Designing a minibinder against a DUF1631 family protein

The target is a DUF1631 family protein from Burkholderiales, possibly a single domain of it: MKIHQLSVSYLAEQDRILVRINTSASEEMRVWLTRRLLLGLWPLLSKLLTKHLLKLEAAGTSLEAADDGLKKMLADFRKEEFLRQADFDTPYQESQATLPLGDEPLLVTDVDASPLPNGRLRLSFNERPPDTDKPRSFQMEMEPKLMQGLMHLLEQALERSQWREPFGAPVAVDDGTPTDDDQTVPRKPRYLN

The starting binder has 63 residues: SWEAFMEAFEERFREAFGSDDDDGWDKVDSFRFELLPNGIFRFRFYDENGNLIGEFEMEAYPQ

The site pairs a helical surface, including target Leu37, Gly40, Leu41, Leu44 and Lys47, with a strand running from target Thr109 to Pro115. The binder lays its first helix against the former and hydrogen-bonds its first strand to the latter. All structures and binding outcomes here come from computation, not measurement. Each variant is built on, and compared with, the best design so far.

1. Met6→Glu + Arg32→Asn. Met6, in the binder's helix, rests on target Pro43, while Arg32, in its first strand, forms a salt bridge with target Asp112. Predicted affinity hardly moves, so the starting design stays. Glu6 only grazes target Trp42, and Asn32 hydrogen-bonds to target Asp110, Asp112 and the Val111 backbone, perhaps compensating for the lost bridge.

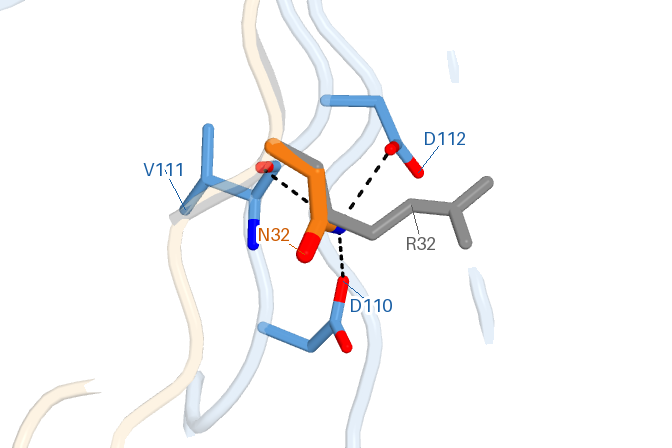
Arg32→Asn beside target Asp110, Val111 and Asp112, with the old side chain gray, the new one orange and target residues blue. Here and below, any dashes link polar atoms that lie close in one sampled model; the text goes by what most predictions agree on, which may be fewer bonds.

2. Arg32→Leu + Phe33→Arg. Next to the bridge-forming Arg32, Phe33 sits among target Leu37, Gly40, Leu41 and Leu44 and pairs its backbone with target Val111. The variant underperforms badly in silico. No reliable pose emerges, so any explanation is tentative, but burying a charge among leucines is probably costly.

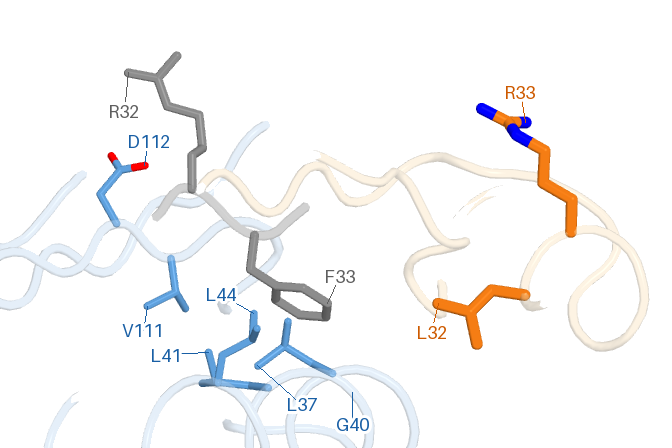
Phe33→Arg and Arg32→Leu, laid onto the earlier pose, with target Leu37, Gly40, Leu41, Leu44 and Asp112.

3. Met6→Leu + Leu35→His + Phe41→Val. Met6 touches target Pro43, Leu35 touches target Leu37, and Phe41, on the binder's second strand, covers target Arg36 and Gly40. The modelled interaction gets weaker. Leu6 keeps its contact, but His35 shifts to target Arg36 and Val41 makes no lasting contact, which suggests a loss of nonpolar cover.

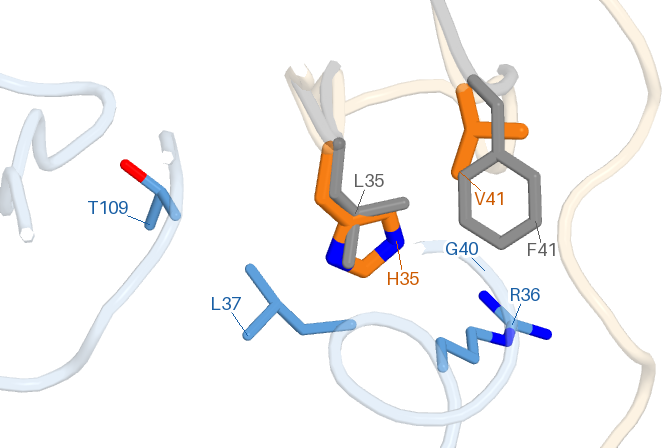
Leu35→His and Phe41→Val near target Arg36, Leu37, Gly40 and Thr109.

4. Arg32→Val + Glu34→Ile. These strand residues face target Asp112 and Asp110, the first attracted by charge and the second repelled. The variant performs about the same in silico. Val32 and Ile34 still lie against those aspartates. Losing an attraction and a repulsion may cancel out, or neither may matter much.

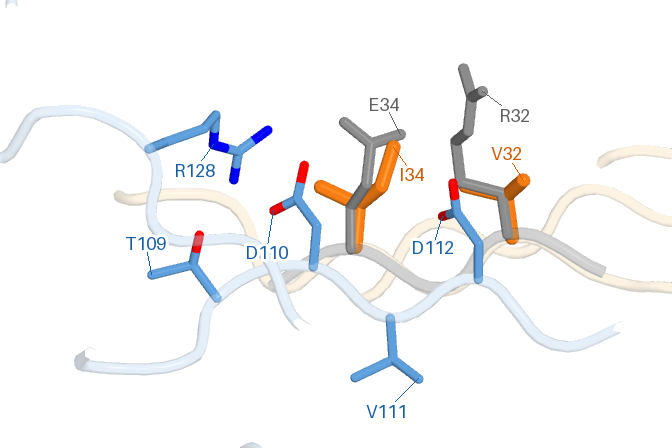
Arg32→Val and Glu34→Ile opposite target Asp110, Val111 and Asp112.

5. Glu10→Met + Asp29→Glu + Phe33→Tyr. Glu10, in the helix, bridges to target Lys47; Asp29, early in the strand, touches target Pro115; Phe33 occupies the leucine pocket. Predicted affinity is much lower. Met10 loses the bridge, although Glu29 gains one with target Lys55. Tyr33 stays in the pocket and hydrogen-bonds to the backbone of target Arg36 and Leu37, yet its hydroxyl may suit this greasy spot poorly.

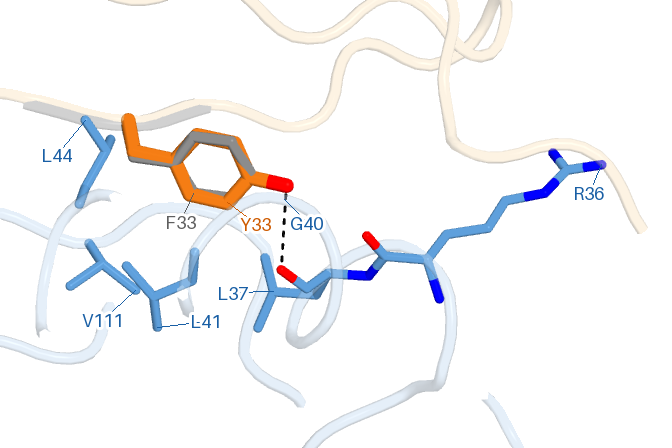
Phe33→Tyr among target Arg36, Leu37, Gly40, Leu41 and Leu44.

6. Trp2→Tyr + Glu34→Lys. Trp2, at the start of the helix, contacts target Leu39, Trp42 and Arg164, and Glu34 sits by the like-charged target Asp110. This variant outperforms the start in silico and becomes the best design so far. Tyr2 gives up target Trp42 but hydrogen-bonds to the target's Leu39 backbone. Lys34 removes the repulsion with Asp110, though it lies near the positive target Arg128, and binder Arg32 loses its bridge. Either swap could be responsible.

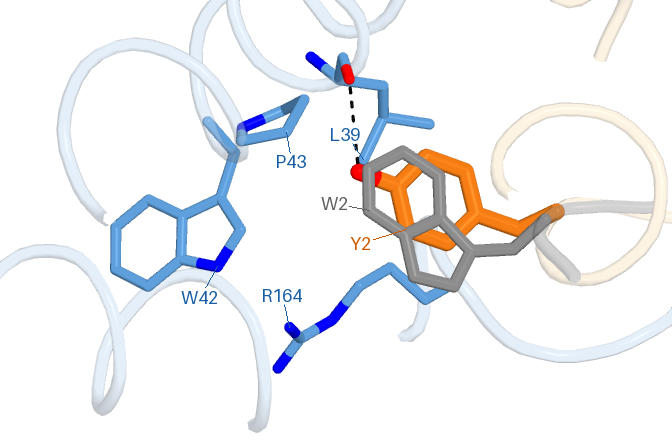
Trp2→Tyr with target Leu39, Trp42, Pro43 and Arg164.

7. Tyr2→Lys + Glu10→Met. Tyr2 holds target Leu39 and leans on target Arg164, while Glu10 pairs with target Lys47. The modelled interaction weakens. Lys2 loses the packing and hydrogen bond and brings a positive charge near Arg164, and Met10 touches Lys47 without balancing its charge. Both changes plausibly hurt.

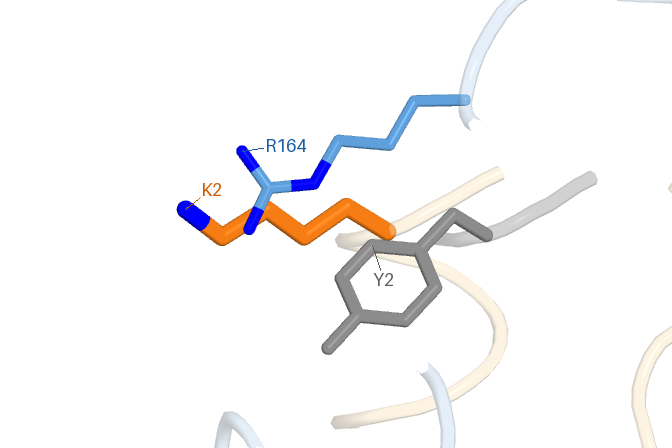
Tyr2→Lys near target Arg164, with the old binder laid onto the new pose.

8. Glu11→Arg + Lys34→Glu + Phe45→Tyr. Glu11, in the helix, has no steady partner; Lys34 lies between target Asp110 and Arg128; Phe45, on the second strand, touches target Leu44. Predicted affinity is essentially unchanged. Arg11 stays out of contact and Tyr45 keeps Leu44. Glu34 bridges to Arg128 but repels Asp110, so either charge at this position seems to be a compromise.

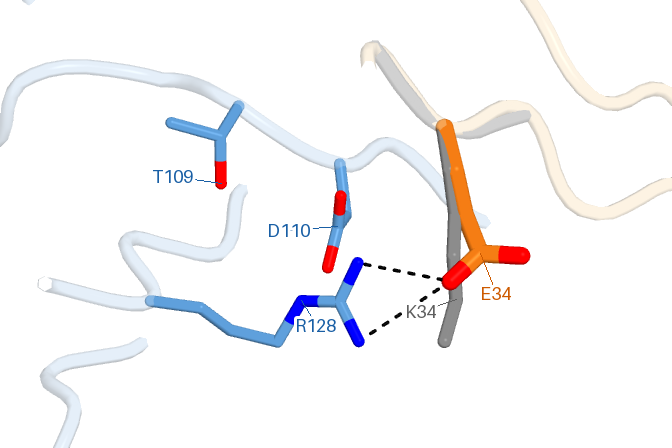
Lys34→Glu with target Thr109, Asp110 and Arg128.

9. Glu10→Pro + Leu35→Ile + Tyr61→Glu. Glu10 bridges to target Lys47, Leu35 lies on target Arg36 and Leu37, and Tyr61, in the binder's tail, touches target Leu39. The variant underperforms in silico. Ile35 keeps the same partners, and Glu61 trades its packing for a bridge to target Arg35. Pro10 is a likely culprit, since it drops the Lys47 bridge and proline tends to disrupt helices.

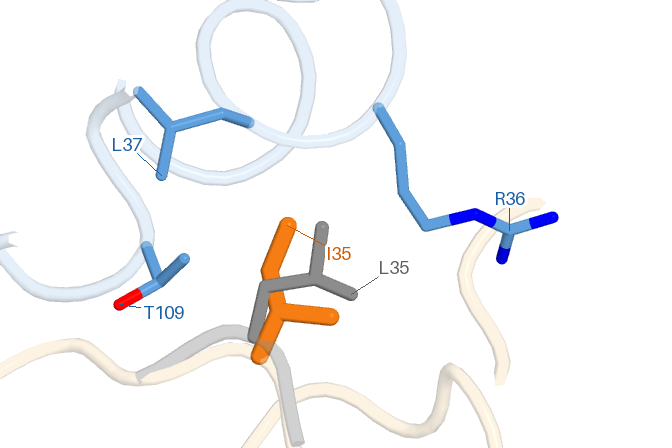
Leu35→Ile with target Arg36, Leu37 and Thr109.

10. Tyr2→Met + Met6→Trp + Phe33→His. Tyr2 contacts target Leu39 and Arg164, Met6 meets target Pro43, and Phe33 fills the pocket. The modelled interaction gets far weaker. Met2 and Trp6 both reach more target residues than before, while His33 hydrogen-bonds to the target's Leu37 backbone but no longer packs against that residue. A polar ring in the pocket may cost more than the added contacts return.

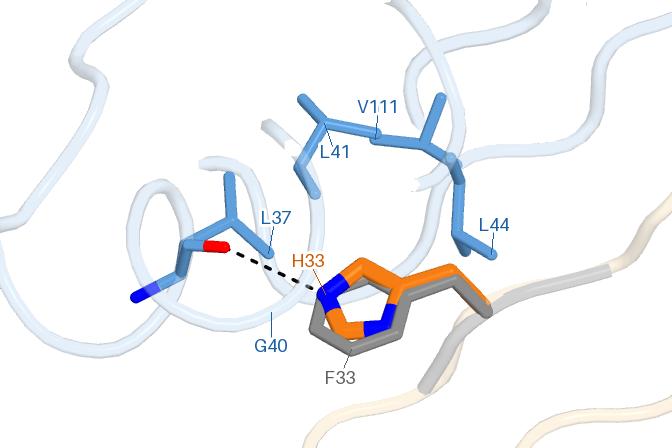
Phe33→His among target Leu37, Gly40, Leu41, Leu44 and Val111.

11. Phe31→Ser + Phe41→Gln + Tyr61→Met. Phe31, in the first strand, reaches target Leu41, Leu44, Leu45, Leu48 and Ala113. Phe41 covers target Arg36 and Gly40, and Tyr61 touches target Leu39. Predicted affinity holds roughly level. Ser31 retains only Leu44 and its backbone bond to Ala113, Gln41 skims its old partners, and Met61 keeps Leu39. The contacts don't explain why shedding so much packing costs so little.

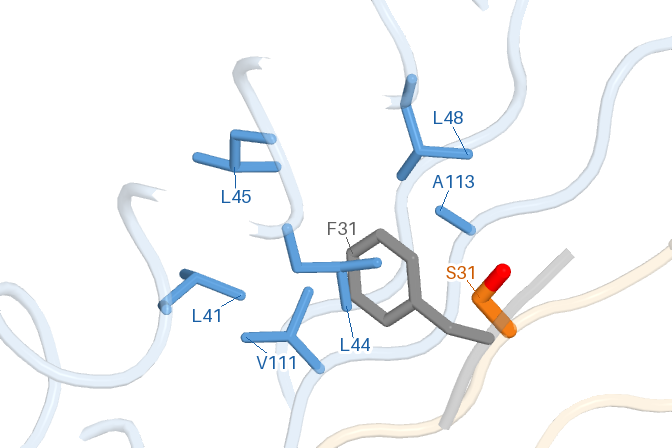
Phe31→Ser with target Leu41, Leu44, Leu45, Leu48 and Ala113.

12. Phe33→Leu + Leu35→Gln + Phe45→His. Phe33 and Leu35 share target Leu37, and Phe45 rests on target Leu44. Here predicted affinity is lower. Leu33 still reaches target Leu41 and Leu44 but misses Leu37 and Gly40, Gln35 moves onto target Thr109, and His45 only brushes Leu44. Strand pairing survives, so thinner hydrophobic packing is the likely cause.

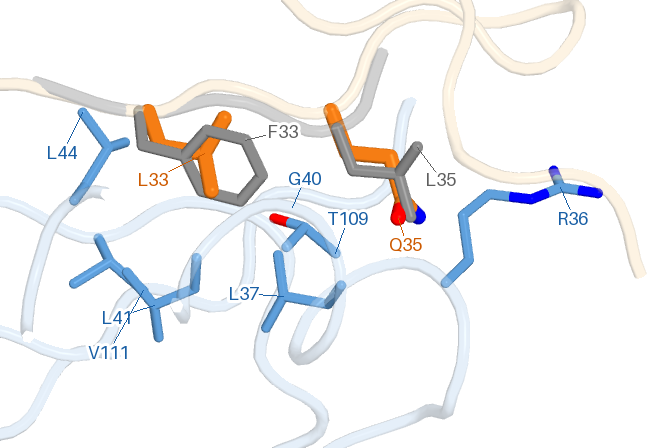
Phe33→Leu and Leu35→Gln with target Leu37, Gly40, Leu41, Leu44 and Thr109.

13. Trp25→Lys + Phe43→Lys. Trp25, in a binder loop, lies on target Leu44 and Lys47, and Phe43, on the second strand, also touches Leu44. In silico, the result is about even. Lys25 makes only glancing contact with target Lys51, while Lys43 still meets Leu44, presumably through its hydrocarbon stem. Binder Phe13 now reaches Lys47 and may partly fill in.

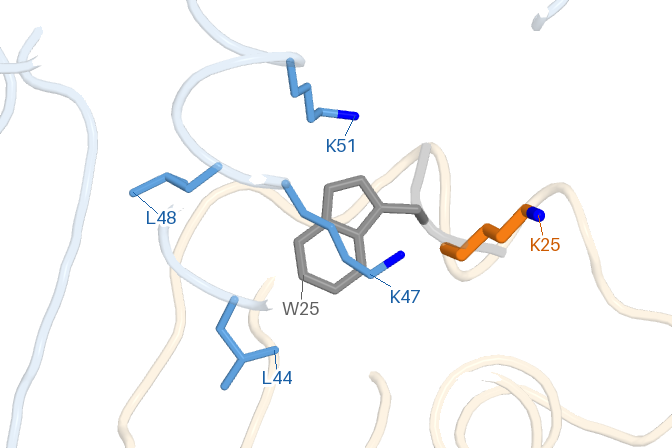
Trp25→Lys near target Leu44, Lys47, Leu48 and Lys51.

14. Phe9→Leu + Asp29→Glu + Ser30→Gln. Phe9, in the helix, touches target Leu44, while Asp29 and Ser30 lie on target Pro115 and Ser114. The modelled interaction gets stronger, and this becomes the best design so far. Glu29 bridges to target Lys51 and Lys55, Gln30 keeps Ser114, and Leu9 moves to target Pro43 as binder Phe13 settles onto target Leu44 and Lys47. Glutamate's longer reach may help, but Glu29 also appeared in the much weaker variant 5, and the repacking could matter as much.

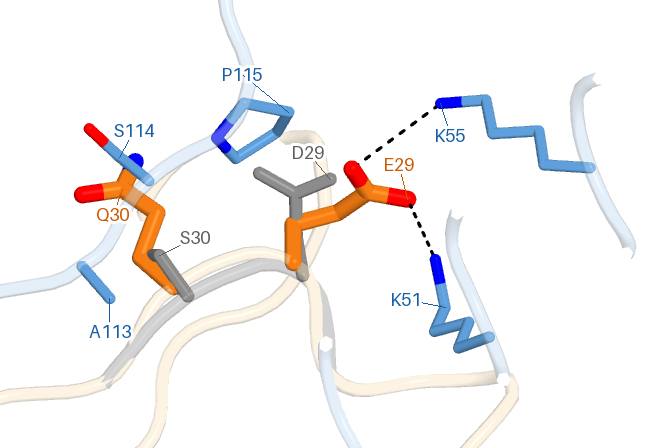
Asp29→Glu and Ser30→Gln with target Lys51, Lys55, Ser114 and Pro115.

15. Asp23→Ser + Lys34→Glu + Pro62→Asp. Asp23, in a loop, bridges to target Lys47; Lys34 sits by target Asp110 and Arg128; Pro62, in the tail, has no lasting contact. The variant underperforms in silico. Glu34 bridges to Arg128 and Asp62 to target Arg35 and Arg36, but Ser23 lets go of Lys47 and binder Trp25 slips off target Leu44. Since Glu34 was tolerated in variant 8, those losses seem the likelier cause.

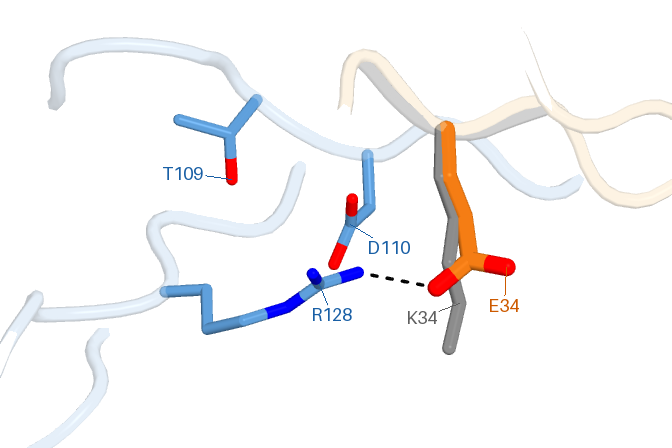
Lys34→Glu beside target Thr109, Asp110 and Arg128.

The best design overall is variant 14, which carries Trp2→Tyr + Phe9→Leu + Asp29→Glu + Ser30→Gln + Glu34→Lys. Its modelled interface is confident, and its predicted affinity is far higher than the start's: SYEAFMEALEERFREAFGSDDDDGWDKVEQFRFKLLPNGIFRFRFYDENGNLIGEFEMEAYPQ

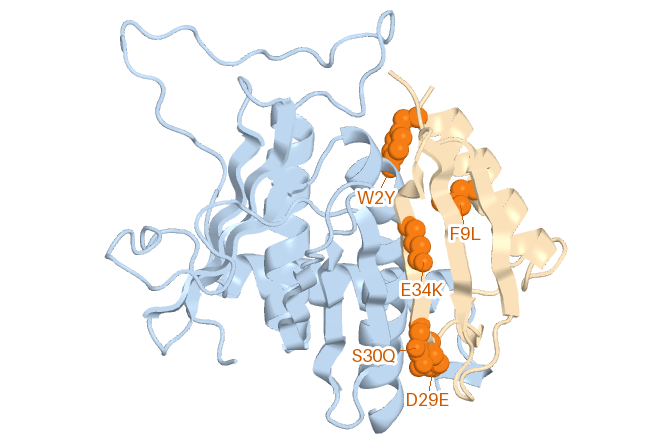
The final complex, with the target pale blue, the binder pale orange and side chains that differ from the start as orange spheres.

So what does this target want? No swap was tested alone, so the answer rests on patterns. The predictions favor a binder strand paired with target Thr109, Val111 and Ala113, with phenylalanine at binder position 33 filling the leucine pocket and leucine at 35 covering target Leu37. Every variant that replaces either has lower predicted affinity, most sharply when position 33 becomes charged or polar.

They also favor acidic side chains facing the target's lysines: binder Glu10 and Asp23 at Lys47, and Glu29 at Lys51 and Lys55. At binder position 2, they favor a tyrosine that packs on target Leu39 and hydrogen-bonds to its backbone. Binder positions 25, 31, 32, 34 and 43 appear more forgiving.

The changes to avoid, going by the predictions, are polar groups in the pocket, proline within the helix, a positive charge beside target Arg164, and giving up a Lys47 bridge for new ones at target Arg35 or Arg36.